Editing an antibody against a winged helix-turn-helix domain

The target is a winged helix-turn-helix domain from Haloferacales: MYNPTNRSLGPLSGDAYEILLTAIEPSEGIAPEKALGNLREEGFSDGDAEFAIERLLLRGYLYEVDGELFITERAGSSSE

The starting antibody Fv, numbered sequentially along each chain (H: heavy, L: light, target residues unprefixed), is: VH: EVQLVQSGAEVKKPGESLKISCKGSGYTRTPHSIGWVRQMPGKGLEWMGFIFPWLSYTNYAPSFQGQVTISADKSISTAYLQWSSLKASDTAMYYCARSGLDEKGRARASWGQGTLVTVSS VL: DIQMTQSPSSLSASVGDRVTITCRASQSIGDDLAWYQQKPGKAPKLLIYAADILQSGVPSRFSGSGSGTDFTLTISSLQPEDFATYYCQQLDSAQLTFGQGTKVEIK

A model of the two together, with the target as the first chain:
Amino acid sequence: MYNPTNRSLGPLSGDAYEILLTAIEPSEGIAPEKALGNLREEGFSDGDAEFAIERLLLRGYLYEVDGELFITERAGSSSE
Amino acid sequence: EVQLVQSGAEVKKPGESLKISCKGSGYTRTPHSIGWVRQMPGKGLEWMGFIFPWLSYTNYAPSFQGQVTISADKSISTAYLQWSSLKASDTAMYYCARSGLDEKGRARASWGQGTLVTVSS
Amino acid sequence: DIQMTQSPSSLSASVGDRVTITCRASQSIGDDLAWYQQKPGKAPKLLIYAADILQSGVPSRFSGSGSGTDFTLTISSLQPEDFATYYCQQLDSAQLTFGQGTKVEIK
């Protein structure tokens, strides 16, 4: 598994991560379309929502298994 | 290493259609987009847009919306850039690009070798 | 969209010189910035991602710094093979944007 960096995400990716932390149970996956829906409800355009998910996957804040998204435990699963 | 191989150079006339391709080889572990970049002769890099096949989404930079079509065929790991009616001002080098993770989980960016499109009477 | 302004647009330097290129974003992008090197007739090559992480296989004389709006690419000791054009790119917004480029010429 790719370890996320401790570096600051950009504002859009950072906001997306905080939103998804609320929407995704640490041990459960979420369908991508529901994750996109959560981001759109918070004001993301379709493009920014889709791109933010890709960035979070690339930066290791999320991972994908069998078509579902999961929060990476080491990146942001702690009690913050 | 993942490589992107683009279709060959094209010489076209104004008004003709064109579809160029970008084929990925090698394994990728994560969903990823494939982007297209224009470089006009002697000029800098211009972002055109991307397709994210996993979510079936295509996004265009405003100046390219309605000017080109970006599409993909996941079954052969290929993305496309398409014009319905070329103009002389479409003369440029076109690159595809992709970010992804290698087998060891390290970030990689891959660029195709470029496709030179020349549109002249 | 987010505009990226590079400085200078070109420079000339000698082998062994320290070279600094800057990039400014029109709004904060956190660390979502990449640096690319492009040689004539070739595709761009990723040097640095996440503002300061060196891509595998890139010589250690290249480094990046900055966060937010102001970013720097540094070549600590310029080599003949470093003559190229360098671009920054923001990756915070889906409307990706490049700086206009900096051409580095060897004296």

Nothing here is measured in a lab: every structure and every effect is a computed prediction.

Step 1. H:Tyr57 rests against Asp46 and Glu50, while L:Leu91 lies against Arg55 and hydrogen-bonds to it through the backbone. Do H:Tyr57→Phe and L:Leu91→Tyr strengthen the antibody's hold?

Prediction: No, modelled binding gets weaker, and the starting design remains the reference, the best so far. Both positions keep their contacts and H:Phe57 adds Gly47, but H:Pro31 leaves Glu64 and L:Asp31 loosens on Ser8, so the cost may be indirect.

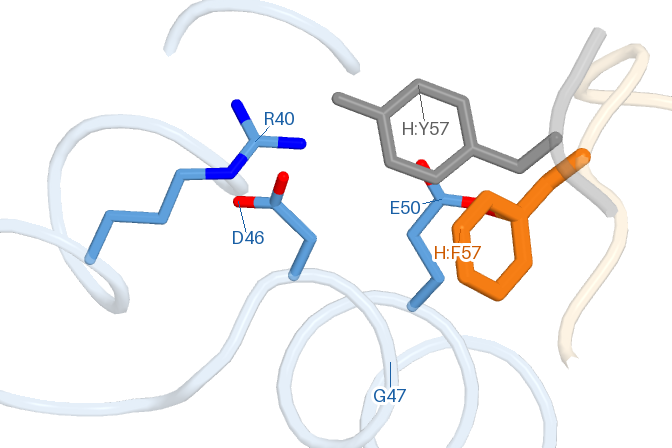
H:Tyr57→Phe near Asp46, Gly47 and Glu50, with the old side chain gray, the new one orange and target residues blue. Each close-up shows one of several predicted models, with close polar atoms joined by dashes; a bond that most other predictions lack is treated as absent in the text.

Step 2. H:Tyr57 contacts Asp46 and Glu50, and H:Ala107 grazes Leu58. In which direction do H:Tyr57→Leu and H:Ala107→Glu shift affinity?

Prediction: Upward; computed affinity rises, and both edits enter the reference. H:Leu57 keeps the Glu50 contact, H:Glu107 forms a salt bridge with Arg55, and L:Ser93 gains a hydrogen bond to Asp48. The added charge pair plausibly helps, though neither edit is tested alone.

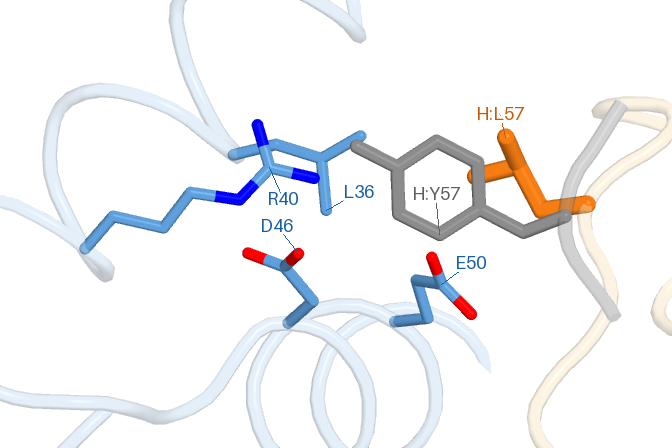
H:Tyr57→Leu beside Asp46 and Glu50.

Step 3. H:Gly105 has no steady partner, and L:Gly30 brushes Pro11. Are H:Gly105→Gln and L:Gly30→His expected to enhance or reduce affinity?

Prediction: They are expected to reduce it sharply. H:Gln105 skims the target's N-terminus, and L:His30 settles against Gly10 and Pro11. L:Asp92 and L:Ser93 lose their hydrogen bonds to Leu12 and Asp48, suggesting that the added bulk displaces their loop.

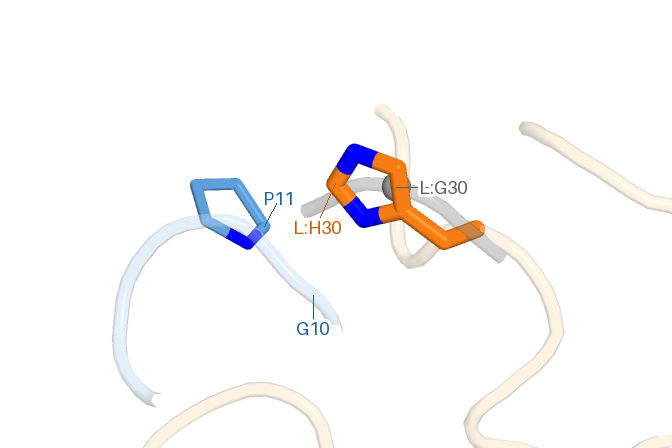
L:Gly30→His beside Gly10 and Pro11.

Step 4. H:Phe50 lies against Phe51, and H:Phe52 against Glu54, on a target helix. Is binding gained or reduced with H:Phe50→Trp and H:Phe52→Ile?

Prediction: Reduced, as modelled. Both contacts persist and H:Trp50 also reaches Glu50, but H:Ser33 loses its side-chain hydrogen bond to Glu54 as the H:His32 backbone gains one. The reshaped pair may fit the helix less well.

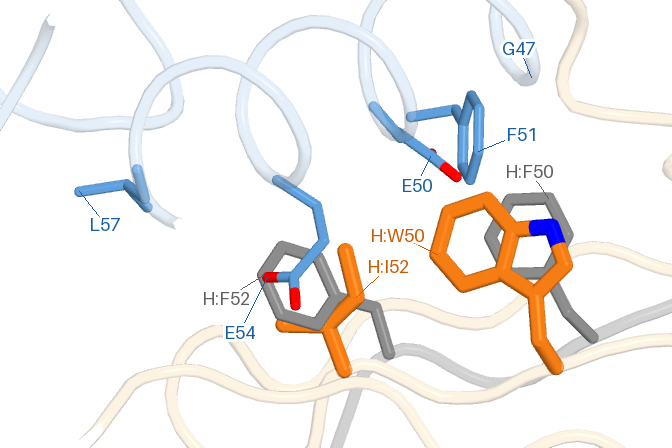
H:Phe50→Trp and H:Phe52→Ile near Glu50, Phe51 and Glu54.

Step 5. H:Leu57 contacts Glu50, and L:Gly30 just reaches Pro11. Might a variant with H:Leu57→Phe and L:Gly30→Asp bind more poorly?

Prediction: Yes, poorer binding is expected. H:Phe57 adds Leu36 and Ile53, and L:Asp30 leans on Pro11. However, L:Asp92 stops packing against Leu12 and L:Ser93 loses its bond to Asp48, which may outweigh the additions.

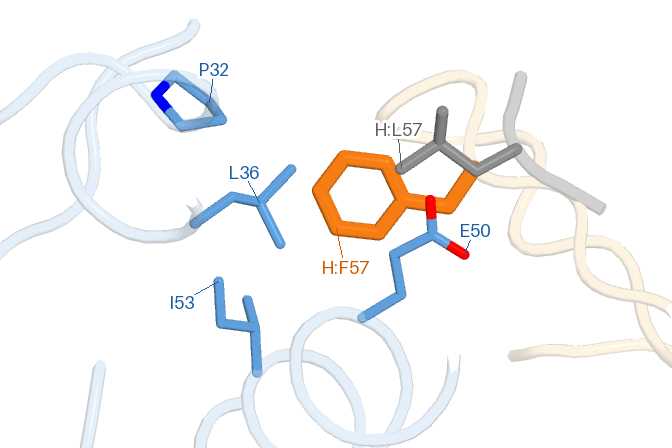
H:Leu57→Phe among Leu36, Glu50 and Ile53.

Step 6. H:Phe50 meets Phe51, and L:Ser93 hydrogen-bonds to Asp48. Would H:Phe50→Thr and L:Ser93→Ala leave the antibody binding any differently from the reference?

Prediction: Yes, it is predicted to bind more weakly. H:Thr50 only grazes Glu54, and L:Ala93 hardly reaches Leu12 and Phe51. An aromatic contact and a hydrogen-bonding hydroxyl disappear together, and either could matter.

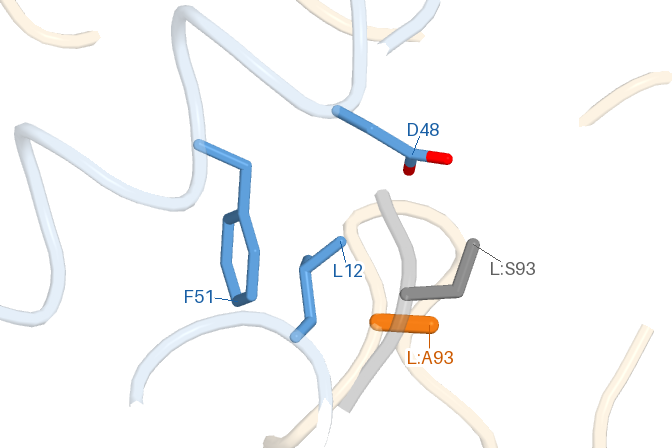
L:Ser93→Ala near Leu12, Asp48 and Phe51.

Step 7. H:Ser99 lightly touches Leu58, as L:Gly30 does Pro11. Do H:Ser99→Asn and L:Gly30→Arg strengthen the hold on the target?

Prediction: No, computed binding weakens. H:Asn99 skims Arg55 and Leu58, while L:Arg30 rests on Pro11 and bonds to the Leu9 backbone. The bond from L:Ser93 to Asp48 again disappears, hinting that a side chain replacing L:Gly30 disturbs its neighbours.

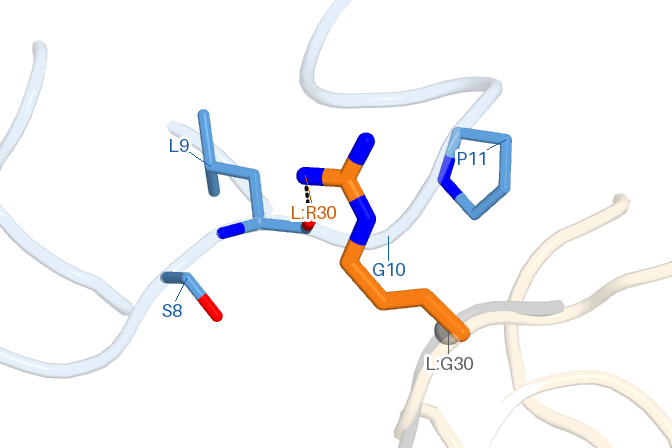
L:Gly30→Arg beside Leu9 and Pro11.

Step 8. H:Phe52 sits against Glu54, and L:Leu91 now only brushes Phe51 and Arg55. Which way do H:Phe52→Leu and L:Leu91→Tyr move affinity?

Prediction: Downward; predicted affinity drops steeply. No reliable binding arrangement emerges, so there are no contacts to explain the drop.

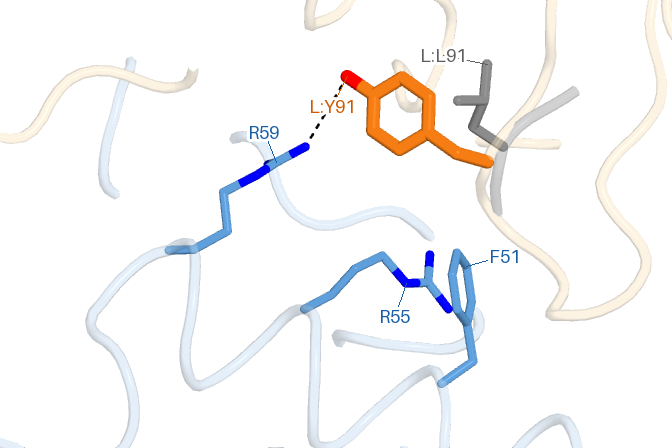
L:Leu91→Tyr with Phe51, Arg55 and Arg59.

Step 9. H:Asn59 touches Gly47, and L:Asp32 forms salt bridges with Arg55 and Arg59. Should H:Asn59→Arg and L:Asp32→Asn be affinity-enhancing or affinity-reducing?

Prediction: They are expected to be strongly reducing. The antibody cannot be placed with confidence. Removing the charge that pairs with the arginines is a plausible cause, though the bulky H:Arg59 may contribute.

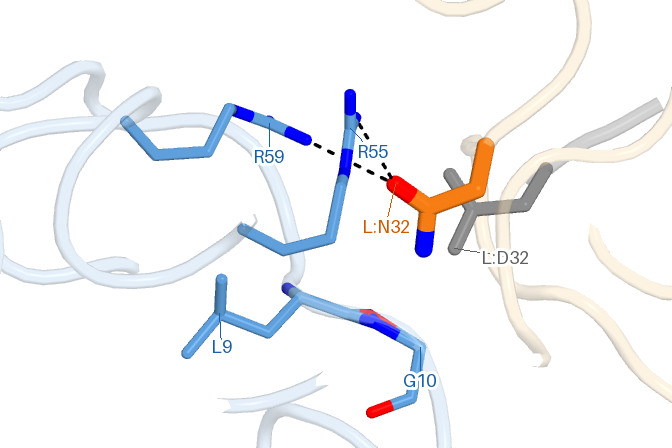
L:Asp32→Asn with Gly10, Arg55 and Arg59.

Step 10. H:Leu55 rests on Pro32, and L:Asp32 pairs with Arg55 and Arg59. Is binding gained or reduced with H:Leu55→Asp and L:Asp32→Glu?

Prediction: Gained, by a large computed margin, and both edits join the reference. L:Glu32 keeps the salt bridges, while H:Asp55 forms one with Arg40 despite sitting near the like-charged Glu50. Nearby, H:Phe52 shifts onto Phe51 and H:Trp54 onto Ile53. Glutamate's longer reach, the new charge pair or this repacking could be responsible.

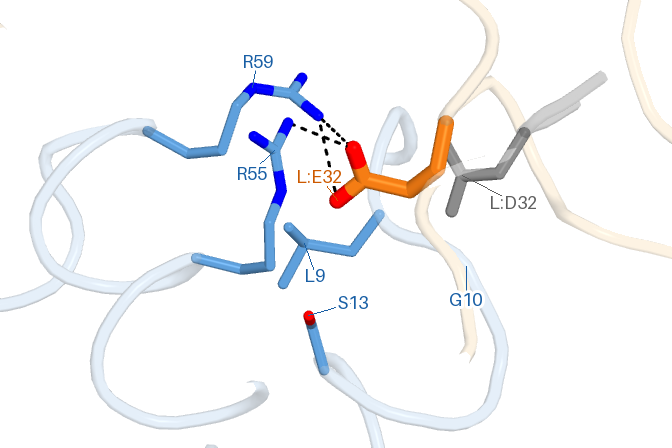
L:Asp32→Glu beside Gly10, Arg55 and Arg59.

Step 11. L:Leu91 packs against Phe51 and Arg55; L:Ala94 meets Gly47, Asp48 and Phe51, its backbone bonding to Asp48. Might L:Leu91→Tyr with L:Ala94→Met give poorer binding?

Prediction: Yes, much poorer binding is expected. L:Met94 keeps alanine's contacts, but L:Tyr91 trades its packing for a backbone bond to Arg55, and H:Asp55 loses Arg40. The larger side chains may shift how the antibody sits on the helix.

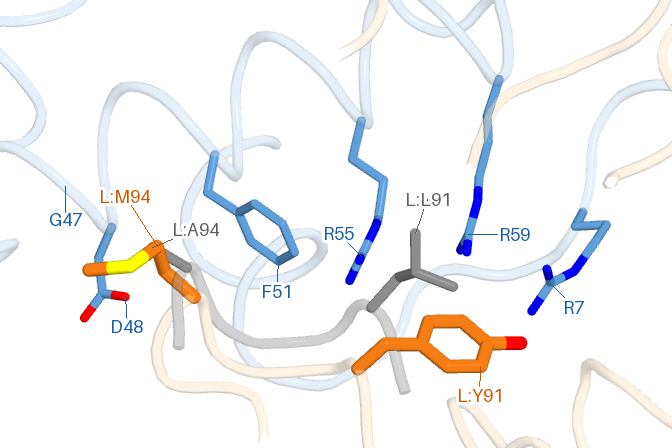
L:Ala94→Met and L:Leu91→Tyr near Asp48, Phe51 and Arg55.

Step 12. H:Ser33 bonds to Glu54 through backbone and side chain, and L:Glu32 pairs with Arg55 and Arg59. Would H:Ser33→Tyr and L:Glu32→Lys change binding from the reference?

Prediction: Yes, modelled binding is far weaker, with no dependable structure for the complex. Lysine probably repels the arginines, and tyrosine may be too large to reproduce serine's bonding.

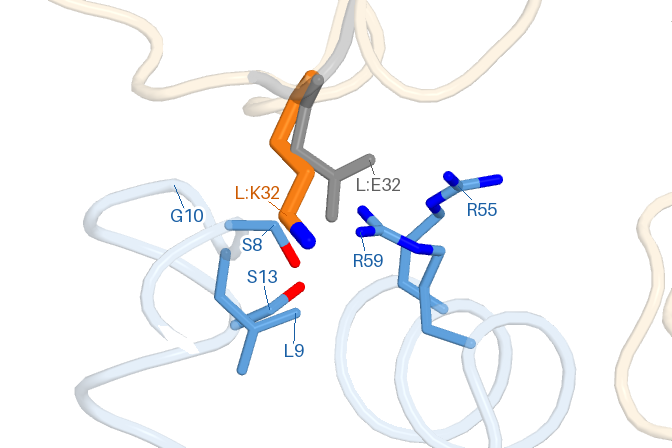
L:Glu32→Lys laid onto the reference pose, near Arg55 and Arg59.

Step 13. H:Phe52 contacts Glu50 and Phe51, and L:Leu91 contacts Phe51 and Arg55. Do H:Phe52→Asp and L:Leu91→Tyr tighten the antibody's grip?

Prediction: No, predicted binding gets much weaker, and the antibody's placement is uncertain. Aspartate would remove a ring from beside Phe51 and put negative charge near Glu50, though the tyrosine may share the blame.

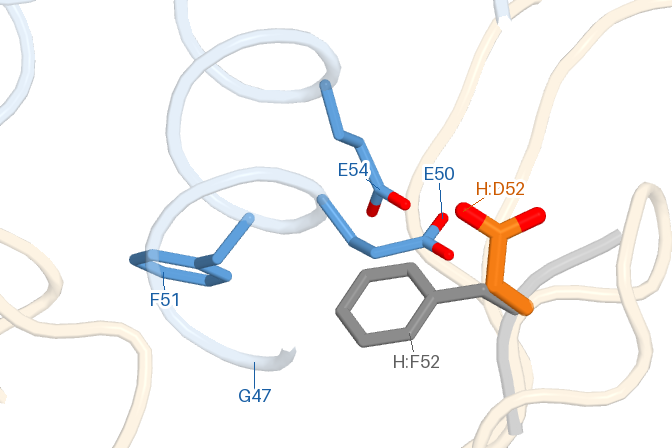
H:Phe52→Asp laid onto the reference pose, near Glu50, Phe51 and Glu54.

Step 14. L:Asp92 lies against Gly10 and Leu12 and bonds to the Leu12 backbone; L:Ser93 now only skims Leu12, Asp48 and Phe51. In which direction do L:Asp92→Val and L:Ser93→Tyr shift affinity?

Prediction: Downward; computed affinity drops. L:Val92 touches Pro11 and L:Tyr93 covers Leu12. Valine's side chain cannot accept a hydrogen bond, and the new packing apparently fails to compensate.

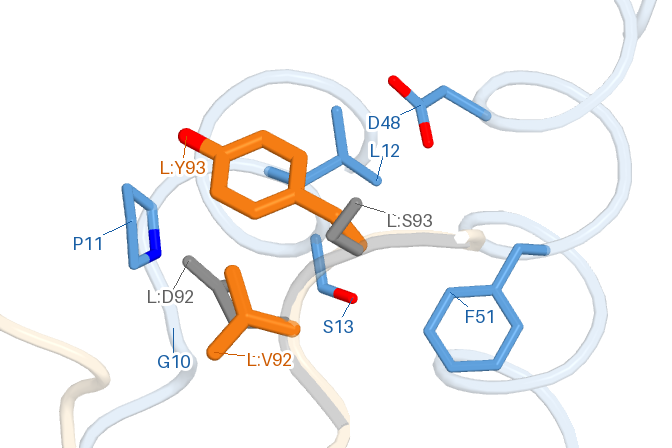
L:Asp92→Val and L:Ser93→Tyr near Gly10, Pro11 and Leu12.

Step 15. L:Gly30 grazes the stretch from Ser8 to Pro11, and L:Leu91 meets Phe51 and Arg55. Are L:Gly30→Leu and L:Leu91→Val expected to enhance or reduce affinity?

Prediction: A large reduction is expected. L:Leu30 presses on Gly10 and Pro11, L:Val91 keeps only Arg55, and L:Asp31 loses its backbone-to-backbone bond with Ser8. Leucine may crowd the target loop, while valine may be too short to reach Phe51.

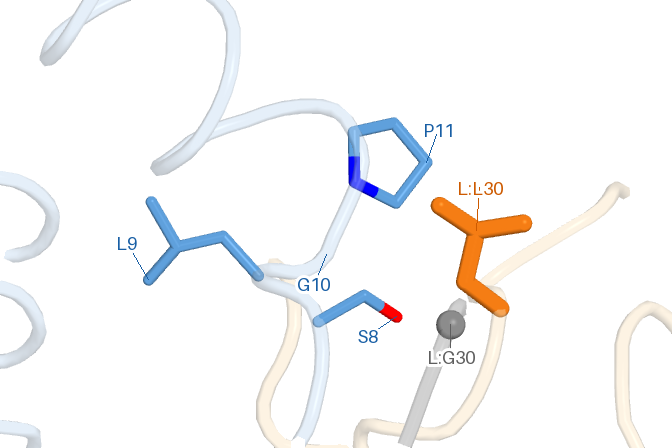
L:Gly30→Leu beside Ser8, Leu9, Gly10 and Pro11.

Step 16. H:Arg29 brushes Glu64, and H:Asn59 rests on Gly47. Is binding gained or reduced with H:Arg29→Tyr and H:Asn59→Gln?

Prediction: Neither; modelled binding is about unchanged, and the reference stays. H:Tyr29 and H:Gln59 touch the same partners only lightly, suggesting that neither position contributes much in this design.

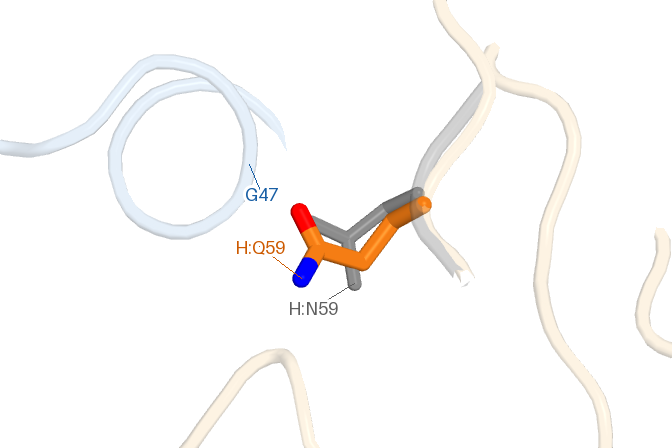
H:Asn59→Gln beside Gly47.

Step 17. H:Pro31 sits against Glu64; L:Ala94 touches Gly47, Asp48 and Phe51, with a backbone bond to Asp48. Might a variant with H:Pro31→Leu and L:Ala94→Pro bind more poorly?

Prediction: No; it is expected to bind better and becomes the reference. H:Leu31 moves to Pro32 and Glu50. L:Pro94, lacking a backbone NH, loses the bond but nestles against Leu12, Asp48 and Phe51. H:Arg29 gains a salt bridge with Glu54 and H:Thr30 a backbone bond to Glu64, although H:Asp55 loses Arg40. Removing one proline may let the heavy-chain loop resettle, while adding the other may stiffen the light-chain loop.

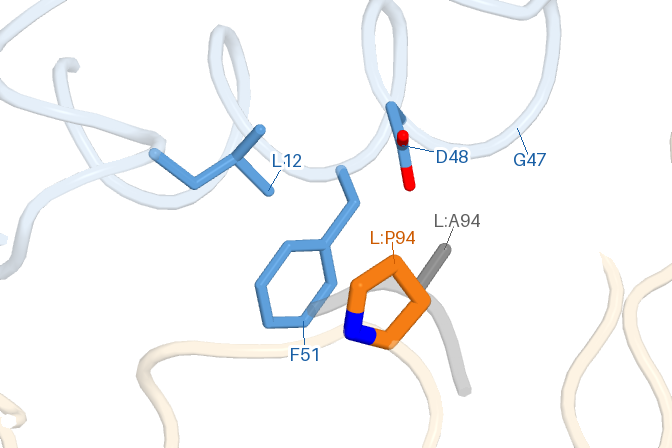
L:Ala94→Pro among Leu12, Asp48 and Phe51.

Step 18. H:His32 grazes Glu54; H:Trp54 covers Pro32, Glu33, Leu36 and Glu50, hydrogen-bonding to Glu50. Would H:His32→Ser and H:Trp54→Tyr leave binding any different from the reference?

Prediction: No, computed binding is essentially the same, and neither edit is kept. H:Ser32 still grazes Glu54, while H:Tyr54 touches and hydrogen-bonds to Glu33, perhaps offsetting the lost tryptophan contacts.

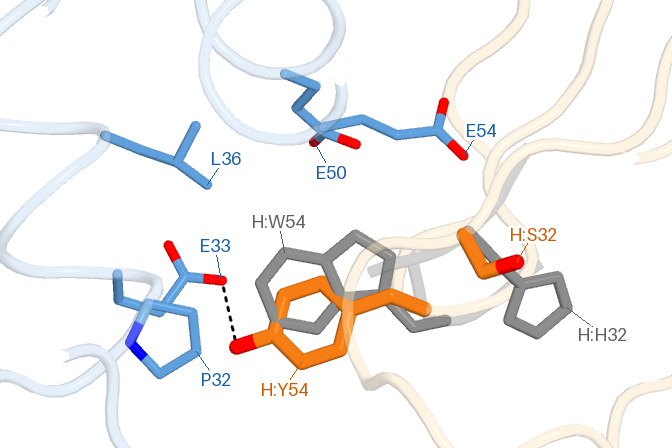
H:Trp54→Tyr and H:His32→Ser near Glu33, Glu50 and Glu54.

The best design, predicted to bind far better than the start, carries H:Pro31→Leu, H:Leu55→Asp, H:Tyr57→Leu, H:Ala107→Glu, L:Asp32→Glu and L:Ala94→Pro: VH: EVQLVQSGAEVKKPGESLKISCKGSGYTRTLHSIGWVRQMPGKGLEWMGFIFPWDSLTNYAPSFQGQVTISADKSISTAYLQWSSLKASDTAMYYCARSGLDEKGRERASWGQGTLVTVSS VL: DIQMTQSPSSLSASVGDRVTITCRASQSIGDELAWYQQKPGKAPKLLIYAADILQSGVPSRFSGSGSGTDFTLTISSLQPEDFATYYCQQLDSPQLTFGQGTKVEIK

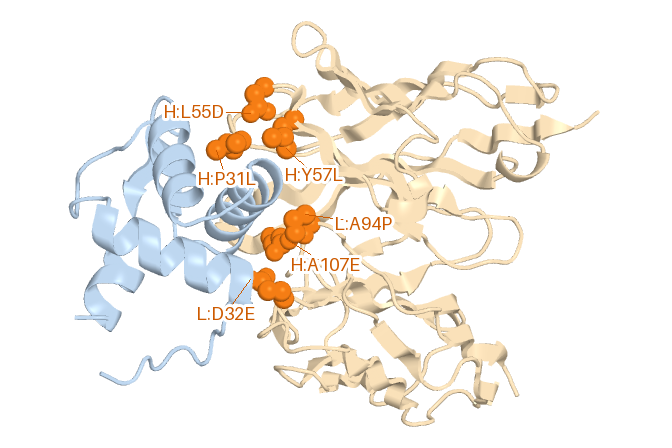
The whole final complex, target pale blue and antibody pale orange, with side chains that differ from the start as orange spheres.

Because the edits come in pairs, what this target wants at each position is an inference. The predictions chiefly favor acids facing its arginines: L:Glu32 at Arg55 and Arg59, H:Glu107 at Arg55, and L:Asp31 and L:Asp52 at Arg7. Around Phe51 and its helix they favor fitted nonpolar groups, namely aromatic H:Phe50 and H:Phe52, medium-sized H:Leu57 and L:Leu91, and compact L:Pro94, with H:Leu31 reaching Pro32. They also favor keeping the hydrogen bonds from H:Ser33 to Glu54 and from L:Asp92 to the Leu12 backbone.

The predictions disfavor variants that neutralize or reverse the charge of L:Glu32, give L:Gly30 a side chain, remove the ring of H:Phe52, or replace L:Leu91 with tyrosine or valine. In these models, extra local contact tends not to pay when established bonds elsewhere are simply lost.